A binder at this site has to cover a surface of mixed chemistry. The target, a DUF86 domain-containing protein from a Planctomycetaceae bacterium, offers helices and loops where small, nonpolar side chains and exposed backbone lie among charged groups. The problem is to bury the nonpolar patches without stranding their polar neighbours. All structures and outcomes here come from a predictive model, not from measurement, and real binding may differ.

Target sequence: MSRKRDTWLSRIKAVEREHAAVRFATNRLLEEAEHDPTVIKINVSLREIRNASGRLEGTYVVRLFAEFESGLRSCWSAVRGADPPSRAVDLVNGTAARHAIPHDYIENVHAVRNSRNDLVHERVEVGEPISIAKARGDVCRFFGFLPPDW

Starting binder, an 82-residue miniprotein: MDKKFKIILIVIFKFMKKSIKNQKRRKKYYLELKYKYKYGTENSFKRLLERLKEQLKNGEKSDFGLNKKDLKKVIKILEKLL

Below, residues numbered under 70 belong to the binder and the rest to the target. Initially, the binder's second helix runs past the target's Asp90, Ala97, His103 and Glu107, while its third helix meets the stretch from Arg98 to Pro102. Each round mutates the reference, meaning the best design so far, and is judged against it.

In round 1, p.Lys36Phe likely favors complex formation. On the second helix, Lys36 rests against the target's Ala97, whereas phenylalanine covers Ala100 as well. Alanines offer nothing to a charge, so an aromatic ring is plausibly the better partner. Nearby, Ser44 and Arg51 gain hydrogen bonds to the target backbone. This variant becomes the reference.

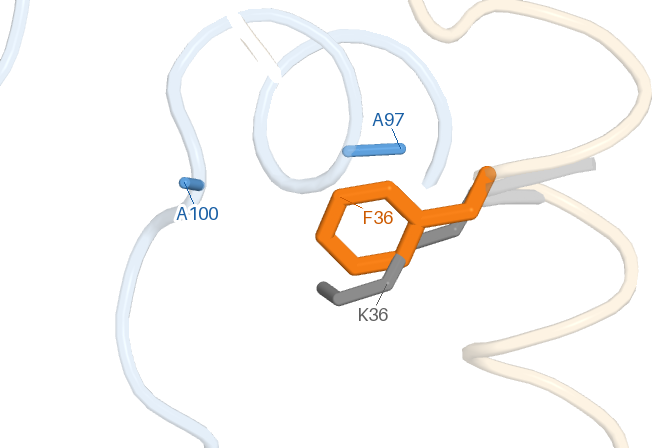
The site of p.Lys36Phe beside Ala97 and Ala100, with the old side chain gray, the new one orange and target residues blue. Only one of the repeated predictions is pictured each time, with dashes for its possible hydrogen bonds; only those that persist from model to model count as bonds in the text.

Once p.Asp63Leu is made in round 2, the binder is expected to grip about as tightly as the reference. Asp63, in a loop, lies against the target's Pro102 and His103 and hydrogen-bonds to the His103 backbone. Leucine keeps only the Pro102 contact, which suggests that the bond is dispensable here. The mutation is not retained.

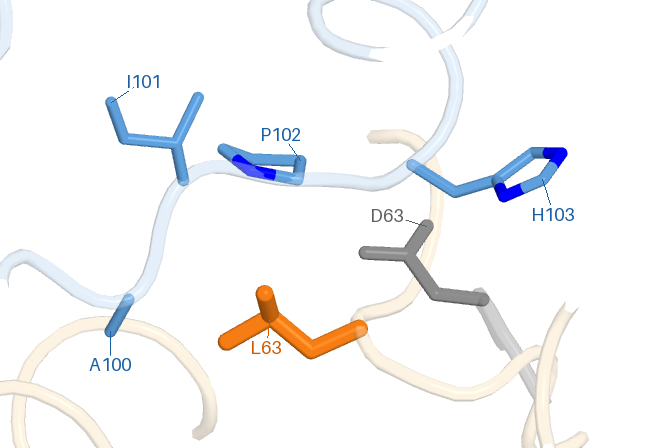
Position 63 in p.Asp63Leu, with target residues Ala100 to His103.

By the model's reckoning, round 3's combination of p.Leu31Lys and p.Thr41Asp makes a stronger binder. Position 31, on the second helix, grazes the target's Asn93 before and both Val89 and Asn93 after. In the following loop, Thr41 has no consistent partner, and aspartate only brushes Arg80. Such faint contacts do not explain the gain, and neither mutation can be credited alone. Both are carried forward.

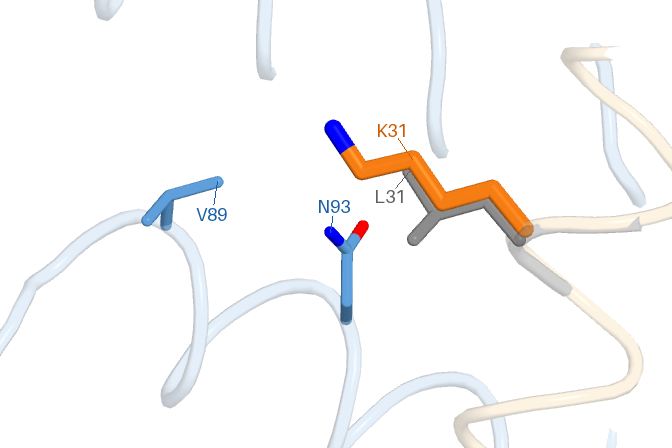
The p.Leu31Lys mutation near the target's Val89 and Asn93.

In round 4, pairing p.Ser44Val with p.Asp63Leu likely disfavors complex formation strongly. Ser44, on the third helix, hydrogen-bonds to the backbone of the target's Arg98; valine still touches that residue but has no hydroxyl to offer. Leu63 again trades the His103 interactions for contact with Pro102 alone. Since an earlier reference tolerates that leucine, suspicion falls on the valine, although it is never tested singly.

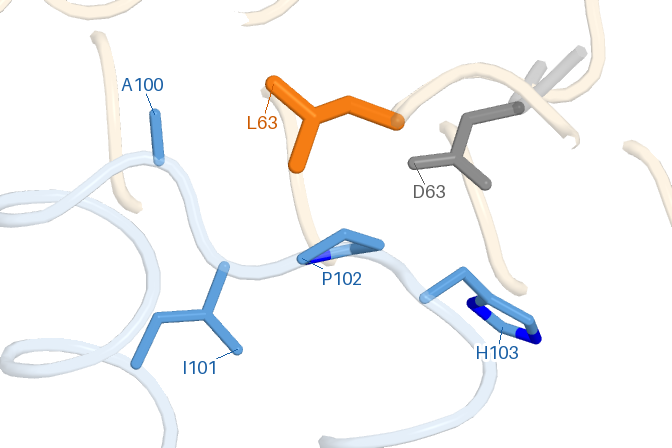
The p.Asp63Leu mutation of this pair, beside the target's Pro102 and His103.

With p.Tyr39Asp and p.Leu48Gly in round 5, the predicted grip is far looser. Tyr39, on the second helix, nestles against the target's Trp76, Pro85 and Gly94. Aspartate forms a salt bridge with Arg80 but gives up Trp76 and Pro85. Position 48 only skims Ala100 either way, though glycine could destabilize the third helix. Either change may be responsible, and the new salt bridge does not rescue the pair.

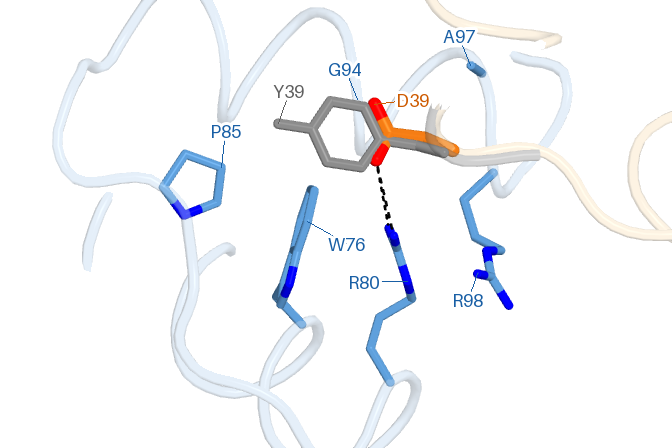
The p.Tyr39Asp mutation among the target's Trp76, Arg80, Pro85 and Gly94.

The model rates round 6's p.Lys31Asn variant about as good a binder as the reference. Lysine brushes the target's Val89 and Asn93, and asparagine only Asn93. This peripheral position apparently needs neither the length nor the charge of lysine. Lys31 stays.

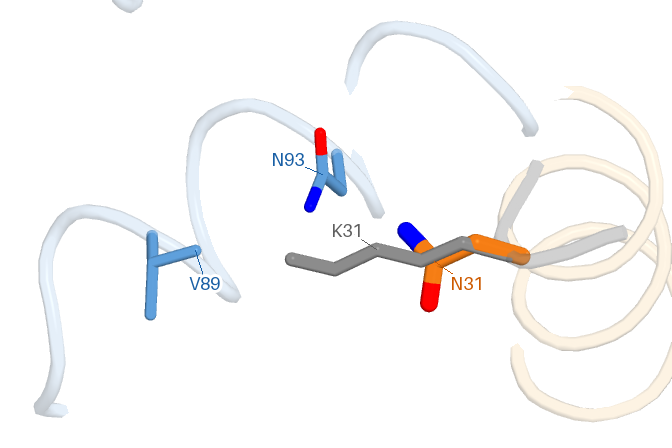
Position 31 in p.Lys31Asn, with the target's Val89 and Asn93.

Together, p.Phe36Leu and p.Ser44Pro in round 7 likely work heavily against complex formation. The reference lays Phe36 over the target's Ala97 and Ala100 and bonds Ser44 to the Arg98 backbone, but the variant cannot be placed reliably. Leucine offers less flat surface, while proline lacks a hydroxyl and can distort a helix. Their separate costs are unknown.

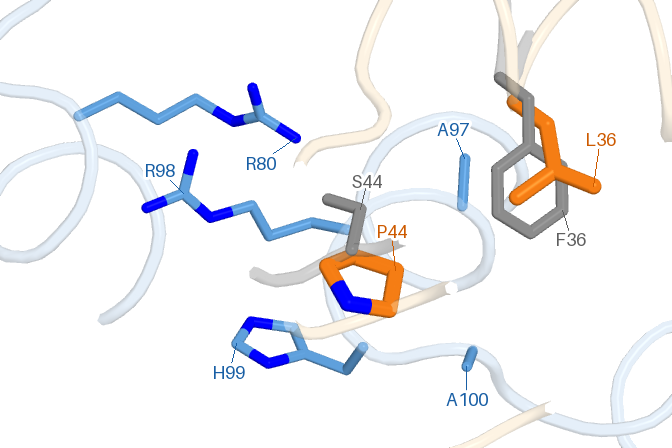
The p.Phe36Leu and p.Ser44Pro mutations, with the target's Arg80 and Ala97 to Ala100.

Once round 8 introduces p.Glu32His and p.Tyr39Ile, the binder is predicted to hold much more loosely. Glu32, on the second helix, hydrogen-bonds to the target's His103; histidine loses that bond and leans on Ile106 instead. Ile39 keeps Trp76 and Gly94 and reaches Arg80 and Arg98, but leaves Pro85. The lost bond, the lost tyrosine ring or both could account for the drop.

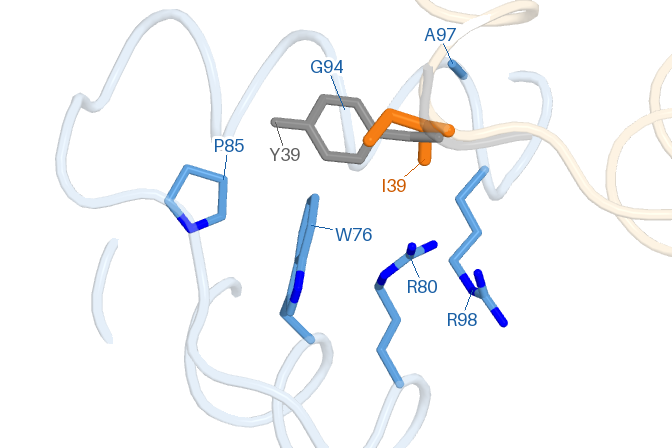
The p.Tyr39Ile mutation with the target's Trp76, Arg80, Pro85, Gly94 and Arg98.

Round 9's variant, carrying p.Glu32Ile and p.Tyr39Leu, is computed to be a far weaker binder. The model finds no trustworthy arrangement, so there are no new contacts to read. Isoleucine cannot reproduce glutamate's hydrogen bond to the target's His103, and leucine may fit Trp76 and Pro85 less well than a ring does. Again, the two effects cannot be separated.

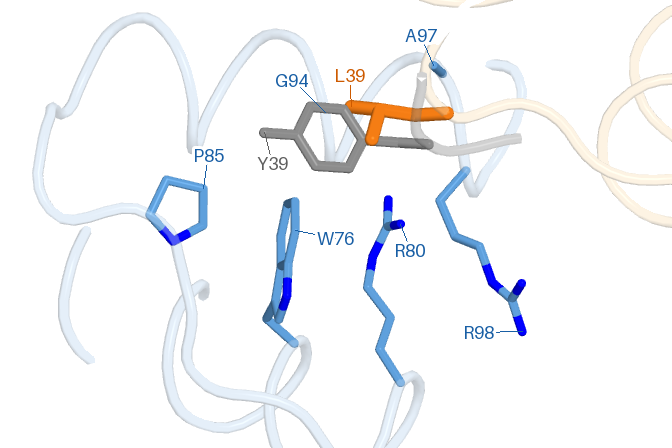
Position 39 in p.Tyr39Leu, near the target's Trp76, Pro85 and Gly94.

In round 10, p.Arg51Ala likely disfavors complex formation by a wide margin. From the third helix, Arg51 hydrogen-bonds to the backbone of the target's Ala100 and Ile101 and presses against Ala100 and Pro102. Alanine scarcely reaches Ala100. Truncation removes polar bonds and nonpolar contact at once, so this round cannot tell us which matters more.

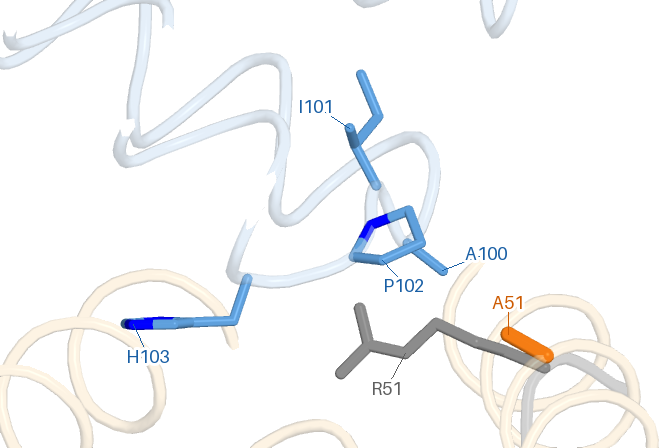
The p.Arg51Ala mutation facing target residues Ala100 to His103.

With p.Gly40Ala in round 11, the modelled grip is about the same as the reference's. Gly40, in the loop after the second helix, has no regular partner, and the added methyl just grazes the target's Ala97. Neighbouring Asp41 gains a salt bridge to Arg98, with no evident net benefit. Glycine is kept.

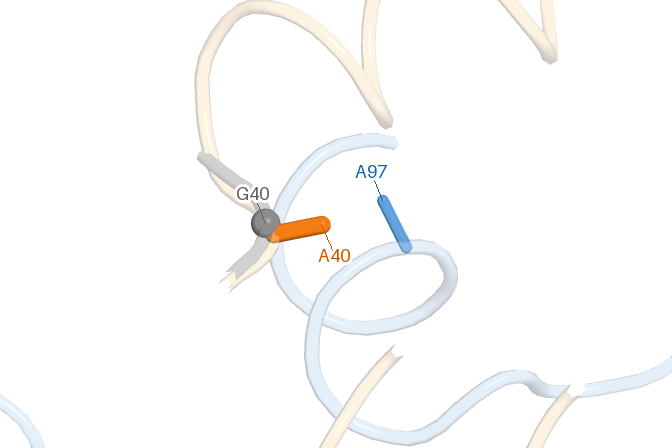
The p.Gly40Ala mutation near the target's Ala97.

The model reckons round 12's p.Arg47Ser variant a much weaker binder. Arg47 extends from the third helix to lie against the target's His99 and hydrogen-bond to it. Serine makes only glancing contact with Arg98, His99 and Ala100. It is polar too, but presumably too short to bridge the gap.

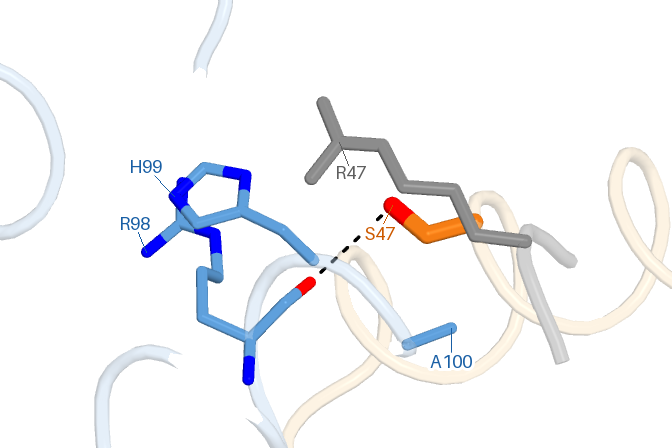
Position 47 in p.Arg47Ser, with the target's Arg98, His99 and Ala100.

In round 13, p.Arg51Leu likely favors complex formation. Leucine surrenders arginine's hydrogen bonds to the target's Ala100 and Ile101, yet remains against Pro102. Read alongside the alanine result, this suggests that the position needs enough bulk to reach the proline ring more than it needs those bonds. Elsewhere, Glu32 settles against His103, though it also sits near the like charge of Glu107. This variant is the new reference.

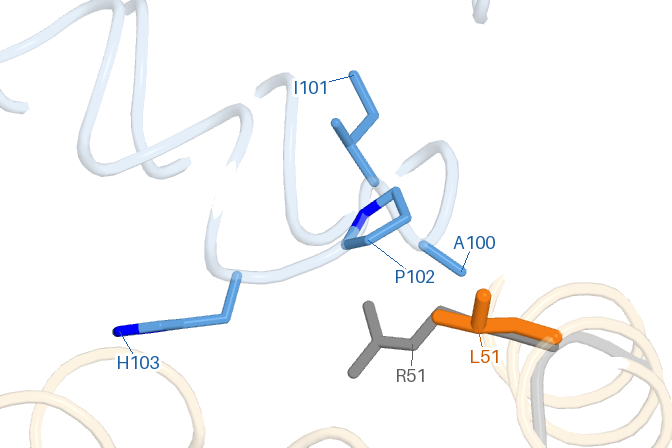
The p.Arg51Leu mutation beside the target's Ala100, Ile101 and Pro102.

Once p.Tyr35Lys is made in round 14, the binder is expected to grip far more loosely. Tyr35, on the second helix, lies across the target's Asp90 and Asn93 and hydrogen-bonds to Asp90. Lysine might in principle pair with that aspartate, but no convincing complex emerges. A flexible chain is probably a poor substitute for a rigid ring that positions a hydroxyl.

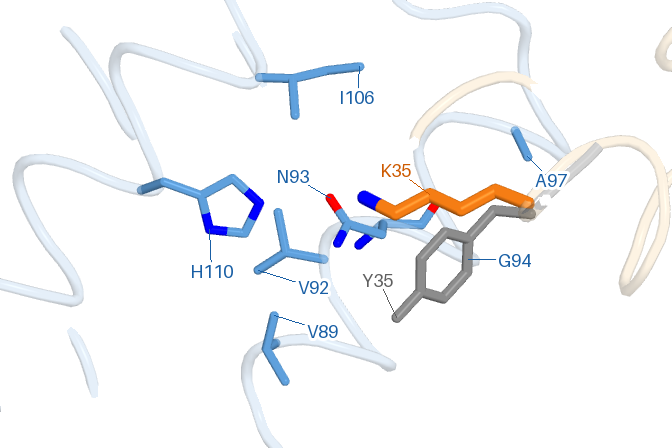
The p.Tyr35Lys variant laid onto the earlier design's pose, near the target's Val89, Asn93 and Ala97.

By the model's estimate, p.Tyr39His in round 15 makes a far weaker binder. Tyrosine's fit against the target's Trp76, Pro85 and Gly94 gives way to an uncertain placement of the whole binder. As a lone mutation, this shows that position 39 matters in its own right. Histidine is aromatic, but perhaps too small and polar for this patch.

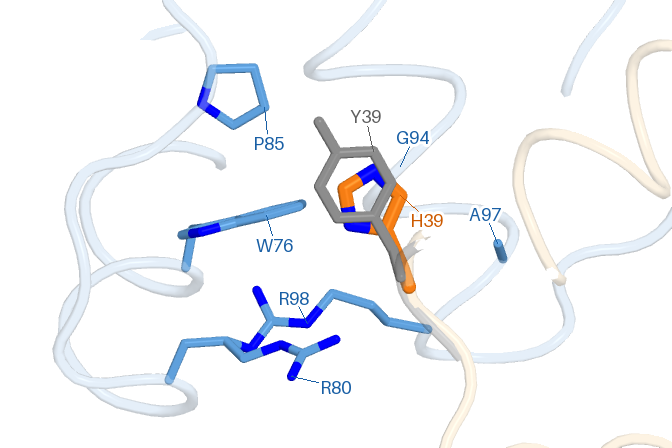
The p.Tyr39His variant superposed on the earlier design's pose, with the target's Trp76, Pro85 and Gly94.

In round 16, p.Phe36Tyr with p.Asp63Glu likely leaves complex formation essentially unaffected. Tyr36 still covers the target's Ala97 but loses Ala100. Glu63 preserves aspartate's contacts with Pro102 and His103, including the backbone hydrogen bond. Both changes are conservative, which fits the outcome, although opposing effects could cancel. Neither is adopted.

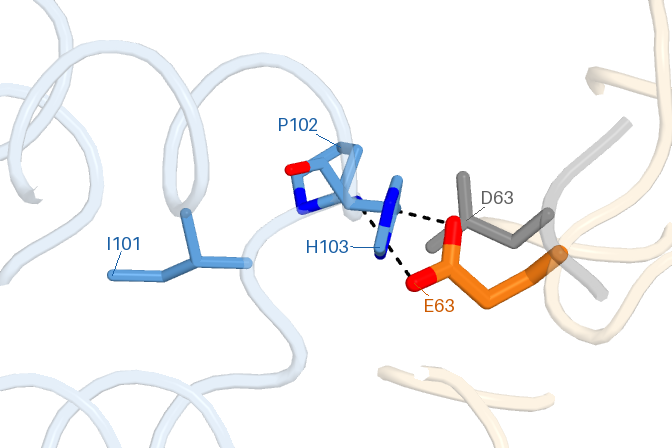
The p.Asp63Glu mutation with the target's Ile101, Pro102 and His103.

With p.Tyr35Trp in round 17, the predicted hold is looser than the reference's. Tryptophan stays against the target's Asp90 and Asn93 and extends to Gly94, but the hydrogen bond to Asp90 disappears. Along the same helix, Lys28 loses its packing with Glu107, and Glu32 with Ile106. The setback is smaller than lysine's, suggesting that a ring does part of the job and tyrosine's hydroxyl adds to it.

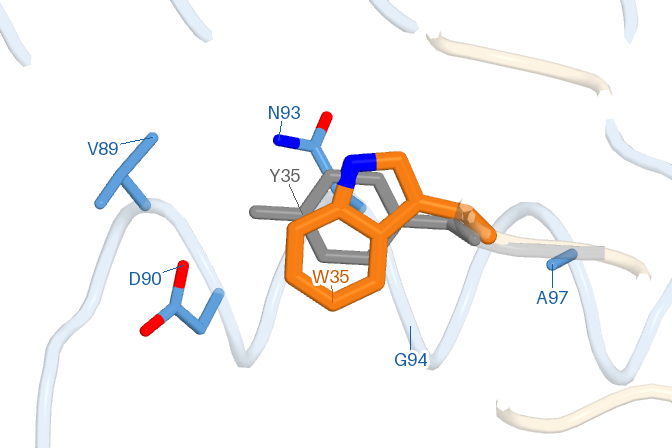
The p.Tyr35Trp mutation among the target's Asp90, Asn93 and Gly94.

Round 18 combines p.Tyr39Trp and p.Ser44Trp, giving what the model considers a much weaker binder. Tyr39 ordinarily fits against the target's Trp76, Pro85 and Gly94, and Ser44 sits close enough to bond to the Arg98 backbone. With tryptophan at both, no dependable binding geometry is found. Crowding is a reasonable guess, but it cannot be assigned to either position.

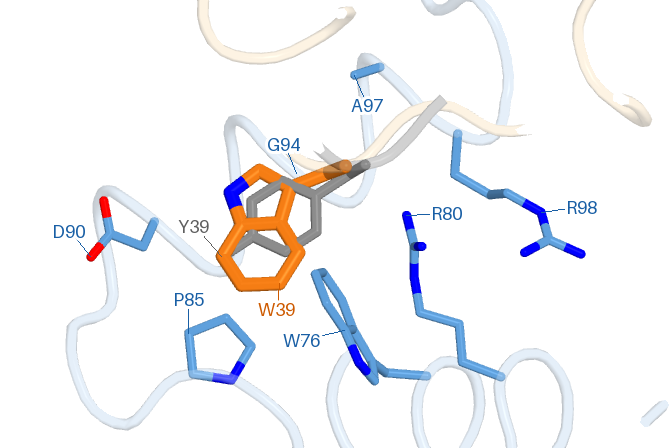
Position 39 in p.Tyr39Trp, with the target's Trp76, Pro85, Asp90 and Gly94.

In round 19, p.Asp63Thr likely disfavors complex formation. Threonine only skims the target's Pro102 and His103 and loses aspartate's backbone hydrogen bond, while Lys28 and Glu32 shed packing contacts too. The missing bond is an incomplete explanation, because leucine also lacks it and is tolerated in round 2. Aspartate, glutamate and leucine can all rest against Pro102, which the short, branched threonine may struggle to do.

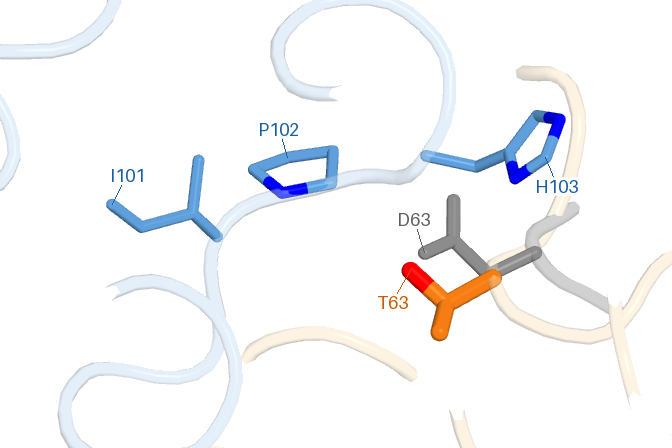
The p.Asp63Thr mutation near the target's Ile101, Pro102 and His103.

The best design overall is the reference from round 13, which carries p.Leu31Lys, p.Lys36Phe, p.Thr41Asp and p.Arg51Leu. It is predicted to bind far better than the starting design, with a confidently modelled interface.

Final sequence: MDKKFKIILIVIFKFMKKSIKNQKRRKKYYKELKYFYKYGDENSFKRLLELLKEQLKNGEKSDFGLNKKDLKKVIKILEKLL

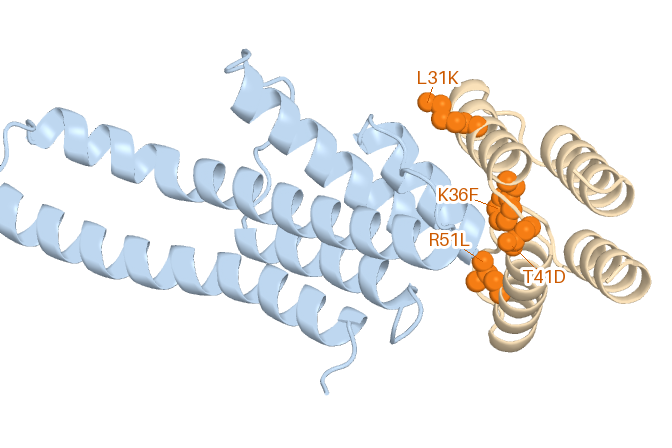
The whole final complex, with the target pale blue, the binder pale orange and side chains that differ from the start as orange spheres.

For this target, the predictions favor a row of aromatic side chains on the binder's second helix: Tyr35 bonding to the target's Asp90, Phe36 covering Ala97 and Ala100, and Tyr39 fitted against Trp76, Pro85 and Gly94. On the third helix, they favor a long Arg47 reaching His99 and a nonpolar Leu51 against Pro102. Loop position 63 seems to need a side chain that also meets Pro102. Ser44 at the Arg98 backbone and Glu32 at His103 look worth keeping, though that evidence comes only from paired mutations. Lys28's salt bridge to Glu107 and Tyr29's contact with His103 complete the interface but remain untested. Positions 31 and 40 tolerate the modest changes tried.

The predictions argue against replacing either Tyr35 or Tyr39, even with another aromatic residue, against very short side chains at 47 and 51, and against threonine at 63. They also caution against chasing polar bonds for their own sake: on this surface, a well-fitted nonpolar side chain can be expected to serve better than a charged one where the partner is alanine or proline.